The target is a ribosomal protein/NADH dehydrogenase domain-containing protein from Umbelopsis.

Target sequence: MSTQKILSRLQSGLGAAKLSPNITKISVSLATKGKNECAGARHFIKEDLPGVQYNNPAVEYEIIKSPEAAVKPVLTVSFADQSTKTIDLARQQSSSICKQLLEIAA

Starting nanobody, numbered sequentially along its chain: EVQLVESGGGLVQAGGSLRLSCAASGRTSGIQAMGWFRQAPGKERTFVARIDLYPNLRYYADSVKGRFTISRDNAKNTVYLQMNSLKPEDTAIYYCAADLSYYSDDDYDYWGQGTQVTVSS

Structure prediction before any mutation:
Amino acid sequence: MSTQKILSRLQSGLGAAKLSPNITKISVSLATKGKNECAGARHFIKEDLPGVQYNNPAVEYEIIKSPEAAVKPVLTVSFADQSTKTIDLARQQSSSICKQLLEIAA
Amino acid sequence: EVQLVESGGGLVQAGGSLRLSCAASGRTSGIQAMGWFRQAPGKERTFVARIDLYPNLRYYADSVKGRFTISRDNAKNTVYLQMNSLKPEDTAIYYCAADLSYYSDDDYDYWGQGTQVTVSS
Repeated sequence: MSTQKILSRLQSGLGAAKLSPNITKISVSLATKGKNECAGARHFIKEDLPGVQYNNPAVEYEIIKSPEAAVKPVLTVSFADQSTKTIDLARQQSSSICKQLLEIAA
Repeated sequence: EVQLVESGGGLVQAGGSLRLSCAASGRTSGIQAMGWFRQAPGKERTFVARIDLYPNLRYYADSVKGRFTISRDNAKNTVYLQMNSLKPEDTAIYYCAADLSYYSDDDYDYWGQGTQVTVSS
């Protein structure tokens, strides 16, 4: 994939927004193997989160994978005061996940 | 067409640290991600960490969260695994892998020969 194609992809989409400056970390946890409950979270990670990272490079990003089949997908947002907020990602579409992130991170 | 060479393995006491390196050579321009897997004696090879190369999203197995850090040197086509707070259960052969497919997290196209990490109690 060419550099120009990568940049174009990162600059478009729902993730191309500035988050509140008090956000320090975004973490997504999900199952290692594909489950339908995690499909939106996997899509969000591959399609939307890259744009968020490109547009908010000071924030730390991690994805945590667990081999346990019962693991439900969760997005955790950490703030400078060390508080956190979580979003249950199960059975959500990636656009809904991205909107919820932008609401709590505004 | 891609060759991966791991280094940095060895024997270390529990609580200690090691840094693994993986240098990629050959036709590296198609690589979308690099990662680390490990295989303990008698066990299946399991995921440890992954870094997507653009953007640099980092993925970790739950079992290593907070102890291991994957990083990349773009100029050298090299990824690193910093392993802190090592435990005897981290003992394994660690394999570097490269993925040419952006959407496939489990299907890596190239693999190194592995480097042994042994953590003594």

All structures and outcomes here are computed predictions, not measurements.

The first variant makes the replacement D52Q in the nanobody's CDR2, where Asp52 forms a salt bridge with target Lys46. It is predicted to weaken binding greatly, and no reliable complex emerges. Glutamine lacks aspartate's charge, so the starting interface probably depends on this ion pair. The starting design remains the baseline, the design that each variant is built from and compared with until one improves on it.

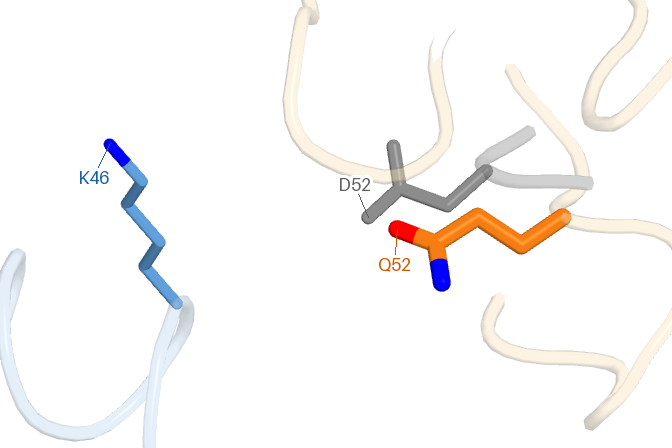
D52Q is shown beside target Lys46, with the old side chain gray, the new one orange and the target blue. Only one of the repeated predictions is pictured each time, with dashes for its possible hydrogen bonds; the text follows the consensus of the predictions, so the two can differ.

Next comes R50E/D52E/Y54A/Y102E. Binder Arg50 lies near the like-charged target Lys46, which Asp52 pairs with. Binder Tyr54 touches target Ile6, while Tyr102 meets target Arg9 and hydrogen-bonds with Lys46. The set is predicted to be severely damaging, leaving the nanobody's placement uncertain. Extra negative charge near a lysine apparently cannot offset the other changes, which remove two aromatic rings.

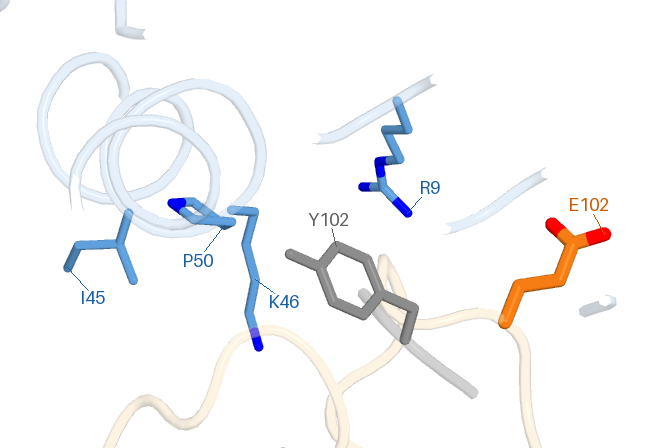
Y102E is overlaid on the baseline pose with target Arg9, Ile45, Lys46 and Pro50.

R50W/P55S/N56A/Y103F alters binder Arg50 along with Pro55, which rests on target Pro50, Asn56, which grazes target Gln53, and Tyr103, which touches target Lys46 and hydrogen-bonds to Glu47. Predicted binding is much weaker, with no dependable structure. The bulk of tryptophan or the missing tyrosine hydroxyl could be responsible.

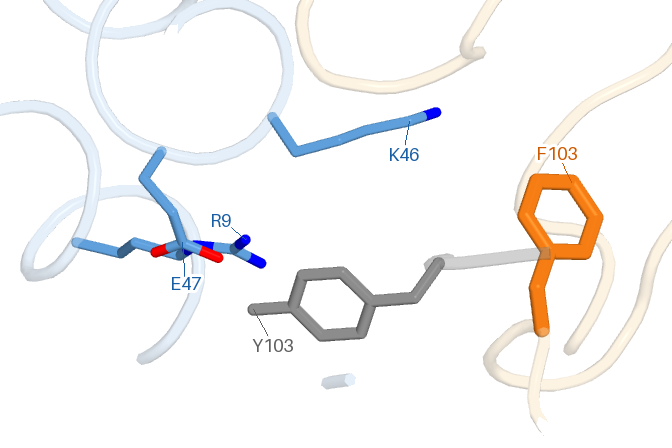
Y103F is overlaid on the baseline pose with target Arg9, Lys46 and Glu47.

D52A/R58T/Y59F/Y103W revisits binder Asp52 and Tyr103. It also changes Arg58, whose backbone pairs with target Ile63, and Tyr59, which covers target Ile45 and Ile63 and hydrogen-bonds to Lys46. This variant is predicted to be highly damaging, and its binding mode is unresolved. Stripping polar partners from target Lys46 and Glu47 is a plausible cause.

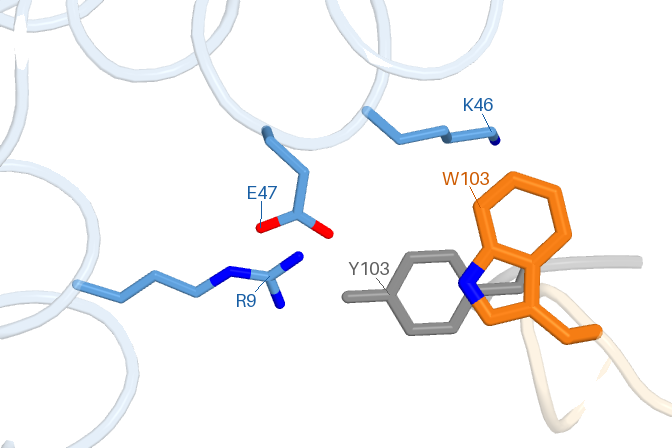
Y103W appears on the baseline pose near target Arg9, Lys46 and Glu47.

P55V/Y59R/Y103F changes the binder's contacts with target Pro50, with Ile45 and Ile63, and with Lys46 and Glu47. It is predicted to weaken binding sharply and yields no trustworthy complex. Arginine would bring positive charge close to target Lys46, although its effect cannot be separated from the others.

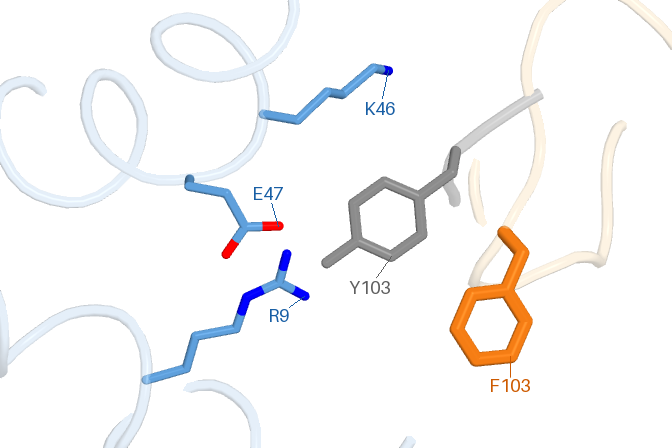
Y103F is laid onto the baseline pose beside target Arg9, Lys46 and Glu47.

L57S/Y102L/Y103N replaces both CDR3 tyrosines beside target Lys46, plus Leu57, which nestles among target Leu49, Pro50, Gln53, Tyr61 and Ile63. The prediction is a large loss of binding, without a settled pose. Small, polar serine seems a poor match for that mostly hydrophobic patch, and losing the rings may add to the cost.

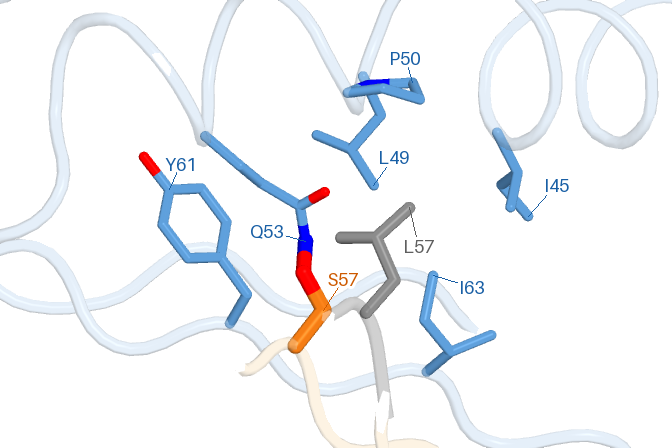
L57S is shown among target Ile45, Leu49, Pro50, Gln53, Tyr61 and Ile63.

Y102F removes only the hydroxyl of binder Tyr102, the group that hydrogen-bonds to the backbone of target Lys46. This is predicted to be very damaging, and the nanobody can no longer be placed reliably. Since the ring is retained, the hydroxyl probably helps anchor CDR3 in the starting design.

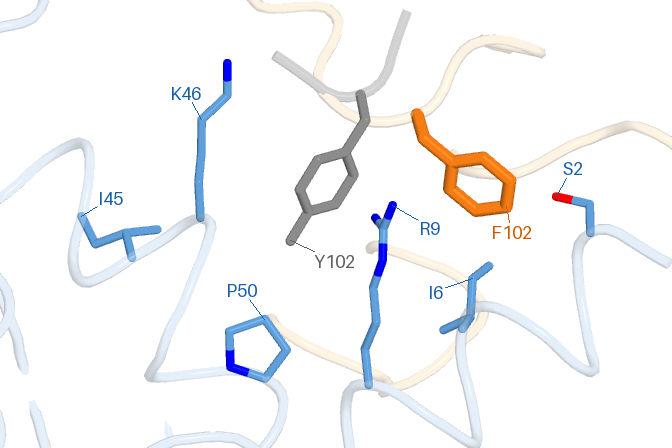
Y102F is shown with target Ser2, Ile6, Arg9, Ile45, Lys46 and Pro50.

Y54L/L57Q/Y59F acts on three CDR2 side chains, which touch target Ile6, the patch around Leu49, and Ile45, Lys46 and Ile63, respectively. Binding is predicted to weaken greatly, and no clear arrangement emerges. A polar amide in the hydrophobic patch may be costly, as may losing the hydrogen bond from binder Tyr59.

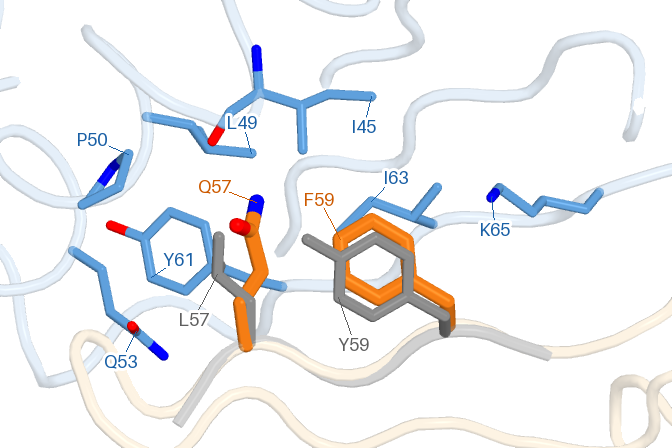
L57Q/Y59F is overlaid on the baseline pose near target Ile45, Leu49, Pro50, Tyr61 and Ile63.

Y54L alone exchanges the binder ring lying against target Ile6 for a branched side chain. It is predicted to weaken binding, though less drastically. Leucine reaches target Ile6, Leu7 and Leu10, but binder Asp52, Tyr59 and Tyr102 each lose a polar bond to target Lys46. The local gain in packing seems to come at the expense of that network.

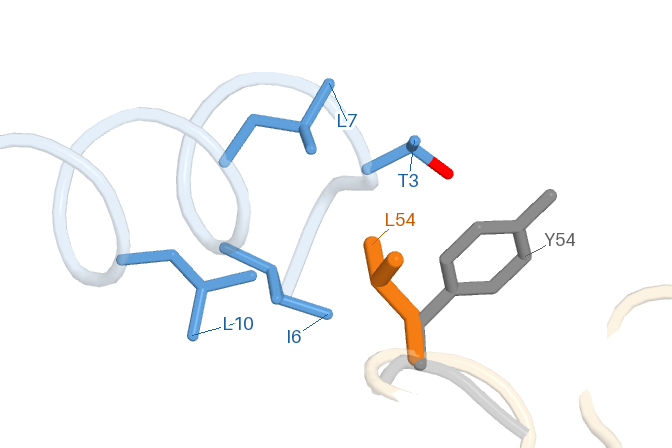
Y54L is shown beside target Thr3, Ile6, Leu7 and Leu10.

P55V/L57I/Y102F changes the binder's proline on target Pro50, its leucine in the adjoining patch and its tyrosine at target Arg9 and Lys46. The combination is predicted to strengthen binding and becomes the baseline. Binder Val55 touches target Leu10, Pro50 and Gln53, Ile57 keeps leucine's partners, and Phe102 settles on target Pro50. New backbone hydrogen bonds link binder Asn56 to target Gln53 and binder Arg58 to target Tyr61.

Meanwhile, target Lys46 loses its bonds to binder Asp52 and Tyr59, and its unfavorable closeness to Arg50. The interface appears to rely more on packing and backbone pairing, which could explain why Y102F, predicted to be damaging alone, is accommodated here.

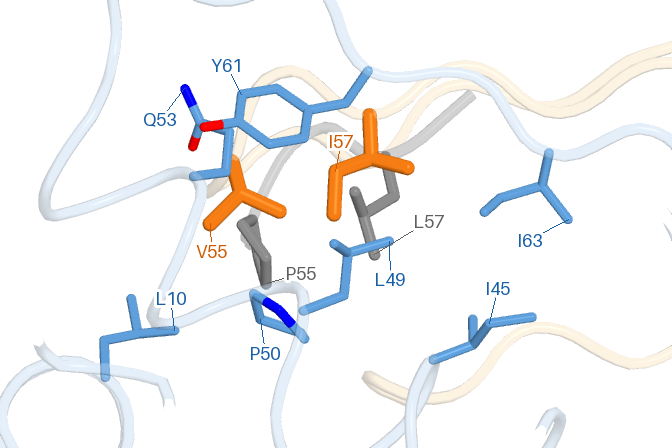
P55V/L57I is shown with target Leu10, Leu49, Pro50, Gln53, Tyr61 and Ile63.

V55I/N56S/I57V/S104G alters the three CDR2 residues around target Gln53, together with Ser104, which has no stable partner. It is predicted to be strongly damaging. Binder Val57 no longer reaches target Leu49 or Pro50, Ser56 only brushes target Gln53, and Tyr59 leaves target Ile45. Binder Ile55 gains a backbone bond to target Gln53, but the shorter side chain at 57 probably underfills its site.

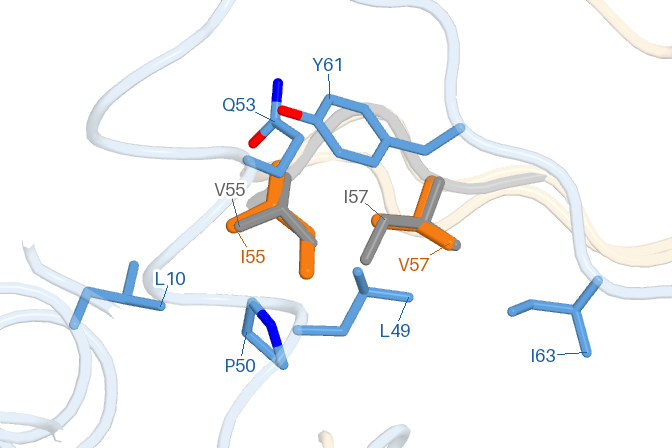
V55I/I57V is shown with target Leu10, Leu49, Pro50, Gln53, Tyr61 and Ile63.

Y54M/R58N/Y103Q replaces the binder tyrosines on target Ile6 and Lys46, and the arginine whose backbone pairs with target Tyr61 and Ile63. Predicted binding falls steeply. With no credible complex to inspect, the contacts cannot say why.

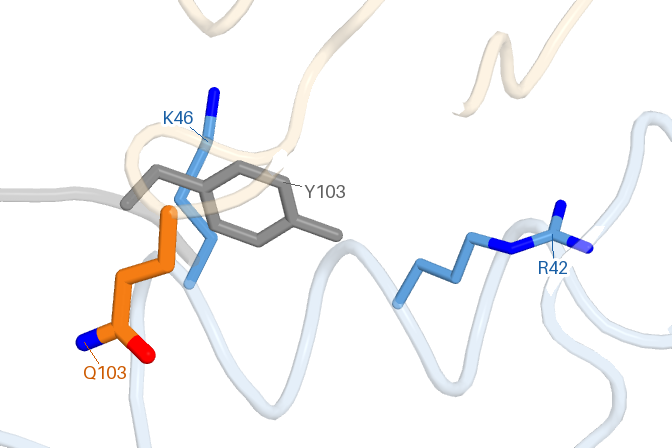
Y103Q is shown near target Arg42 and Lys46.

I31V/Y54L/Y103D/S104D changes the same two tyrosines, plus binder Ile31 in CDR1 and Ser104 in CDR3, neither in steady contact. This variant is predicted to be advantageous, and all four replacements enter the baseline. Binder Asp103 and Asp104 form salt bridges with target Lys46 and Lys65, respectively. Binder Leu54 lies against target Ile6 and Leu7, Tyr59 gains contact with target Lys65, and Val31 stays unengaged. Charge pairing is a likely contributor, and Y54L may now fit because the bonds it previously disturbed are already gone.

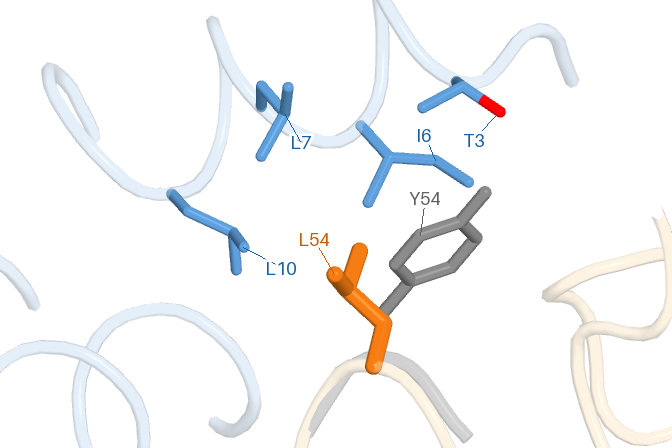
Y54L is drawn with target Thr3, Ile6, Leu7 and Leu10.

Q32A/V55Q/D103W involves binder Gln32, which skims target Thr3 and Ile6, Val55, on target Pro50 and Gln53, and Asp103, paired with target Lys46. It is predicted to weaken binding considerably. Binder Gln55 adds hydrogen bonds to valine's former partners, but Asn56 loses its bond to target Gln53 and Ile57 leaves target Leu49. Tryptophan touches target Lys46 without complementing its charge. The new bonds apparently do not repay these losses.

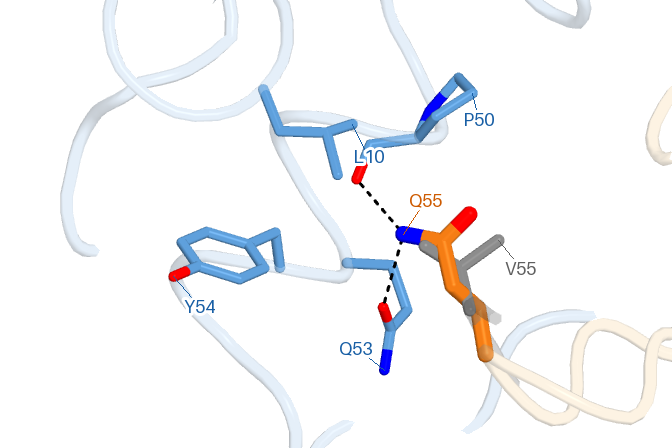
V55Q is shown with target Leu10, Pro50, Gln53 and Tyr54.

D52Q is now made in a baseline where binder Asp52 has no lasting target contact. It is predicted to strengthen binding and is carried forward. Gln52 makes no steady contact either, and the only gain is packing between binder Asp103 and target Lys46, so the contacts explain little. Perhaps a charge that once had a partner has become a burden. The same replacement can have opposite predicted effects in different backgrounds.

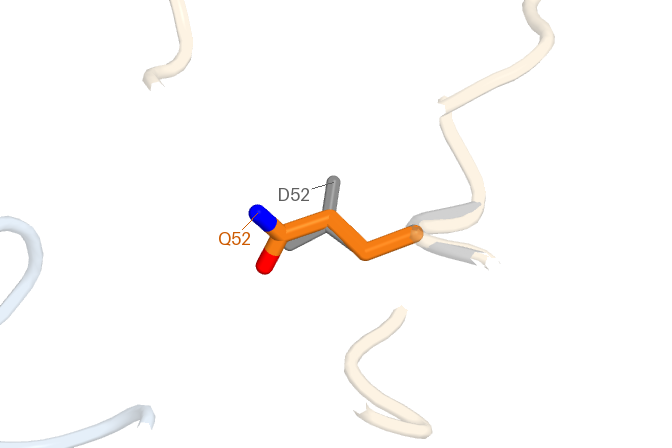
D52Q is shown with no target residue close enough to draw.

L54I/V55L/F102W/D103G changes binder Leu54 on target Ile6 and Leu7, Val55 on target Leu10, Pro50 and Gln53, Phe102 on target Ile6, Arg9 and Pro50, and Asp103 on target Lys46. The result is predicted to be severely damaging. Binder Ile54 and Gly103 disengage, Leu55 misses target Leu10, Trp102 misses target Arg9, and Asn56 loses its hydrogen bond. Side-chain shape seems to matter here as well as hydrophobicity.

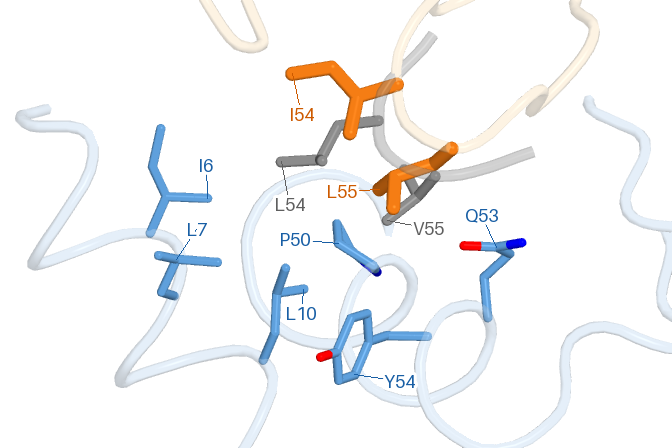
L54I/V55L is shown with target Ile6, Leu7, Leu10, Pro50, Gln53 and Tyr54.

L54W/V55Y/Y59I/D106W again alters binder Leu54 and Val55, along with Tyr59, which spans target Ile45, Ile63 and Lys65, and Asp106, now paired with target Lys33. Much weaker binding is predicted. The new residues lose contact with target Leu7, Gln53, Ile45 and Lys33, respectively. The large rings may fit the helical surface poorly, and the lost salt bridge probably compounds this.

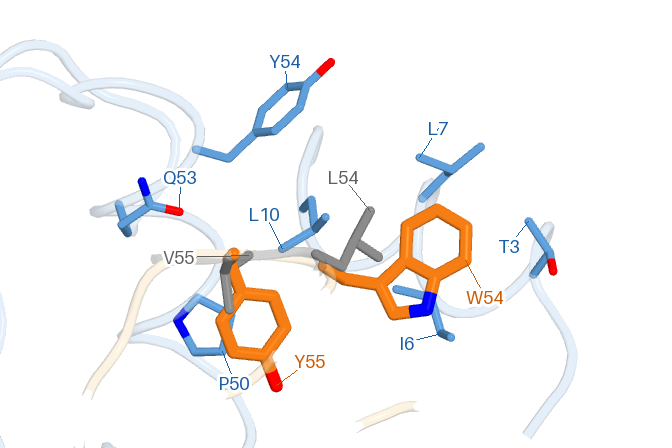
L54W/V55Y is shown near target Thr3, Ile6, Leu7, Leu10, Pro50 and Gln53.

V55I/I57K/Y59F changes the binder side chains covering the target surface from Leu10 through Pro50 to Ile63. It is predicted to be highly damaging, with no convincing bound arrangement. Lysine is the likeliest cause, since burying a charge among hydrophobic residues is costly, but it is not tested alone.

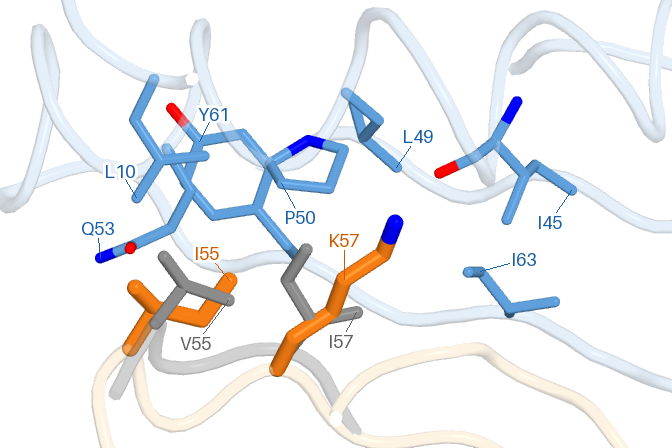
V55I/I57K is overlaid on the baseline pose near target Leu10, Leu49, Pro50, Tyr61 and Ile63.

N56H/I57V/F102L/D104L replaces binder Asn56, bonded to target Gln53, Ile57 in the hydrophobic patch, Phe102 on target Ile6, Arg9 and Pro50, and Asp104, paired with target Lys65. It is predicted to weaken binding greatly. Valine again falls short of target Leu49 and Pro50, binder His56 hardly meets its partner, and Leu102 disengages. Binder Leu104 touches target Ile45 and makes a backbone bond to target Lys65, which apparently cannot make up for the lost packing and salt bridge.

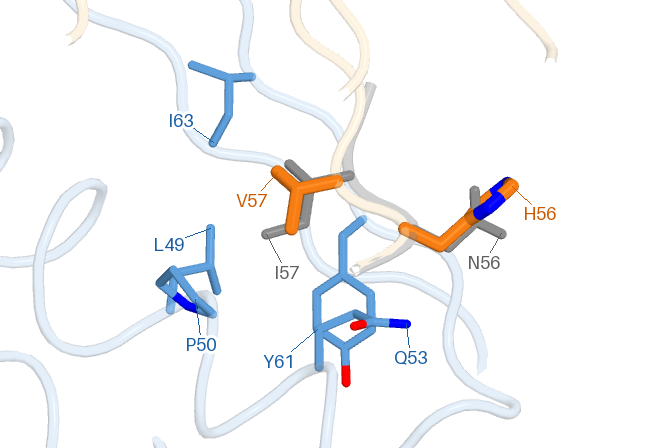
N56H/I57V is shown with target Leu49, Pro50, Gln53, Tyr61 and Ile63.

The best design overall carries I31V/D52Q/Y54L/P55V/L57I/Y102F/Y103D/S104D. Its interface is modelled with confidence, and it is predicted to bind far more strongly than the starting nanobody.

Final sequence: EVQLVESGGGLVQAGGSLRLSCAASGRTSGVQAMGWFRQAPGKERTFVARIQLLVNIRYYADSVKGRFTISRDNAKNTVYLQMNSLKPEDTAIYYCAADLSFDDDDDYDYWGQGTQVTVSS

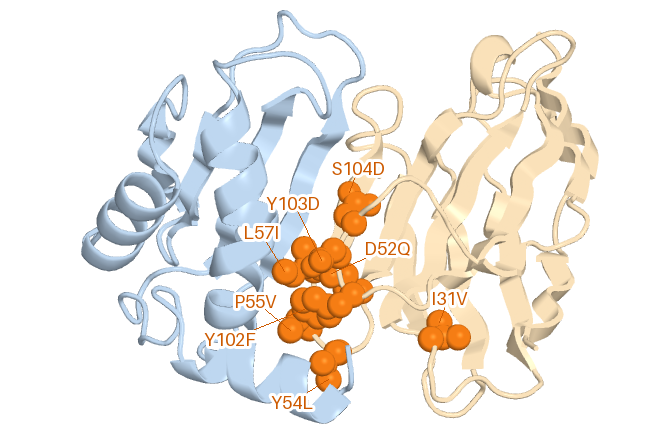
The final complex shows the target in pale blue and the binder in pale orange, with side chains that differ from the start as orange spheres.

Against this target, the predictions favor medium-sized aliphatic side chains in CDR2. Binder Ile57 fills the patch around target Leu49, Pro50, Tyr61 and Ile63, while Val55 and Leu54 extend the packing to target Leu10, Leu7 and Ile6. Aromatic rings suit binder positions 59 and 102. Backbone hydrogen bonds join binder Arg58, Tyr60 and Asp62 to the target strand from Tyr61 to Lys65, and binder Asn56 to target Gln53. In CDR3, the predictions favor aspartates at 103, 104 and 106, facing target Lys46, Lys65 and Lys33. Neutral glutamine is preferred at binder position 52 only in the later setting, where its salt bridge is already gone.

The predictions disfavor variants with a short, polar or charged residue at binder position 57, bulky rings at both 54 and 55, or uncharged replacements for those CDR3 aspartates. Most of these preferences come from combined replacements, so they are best read as one pattern: closely fitted hydrophobic packing beside a paired backbone, with acidic side chains facing the target's lysines.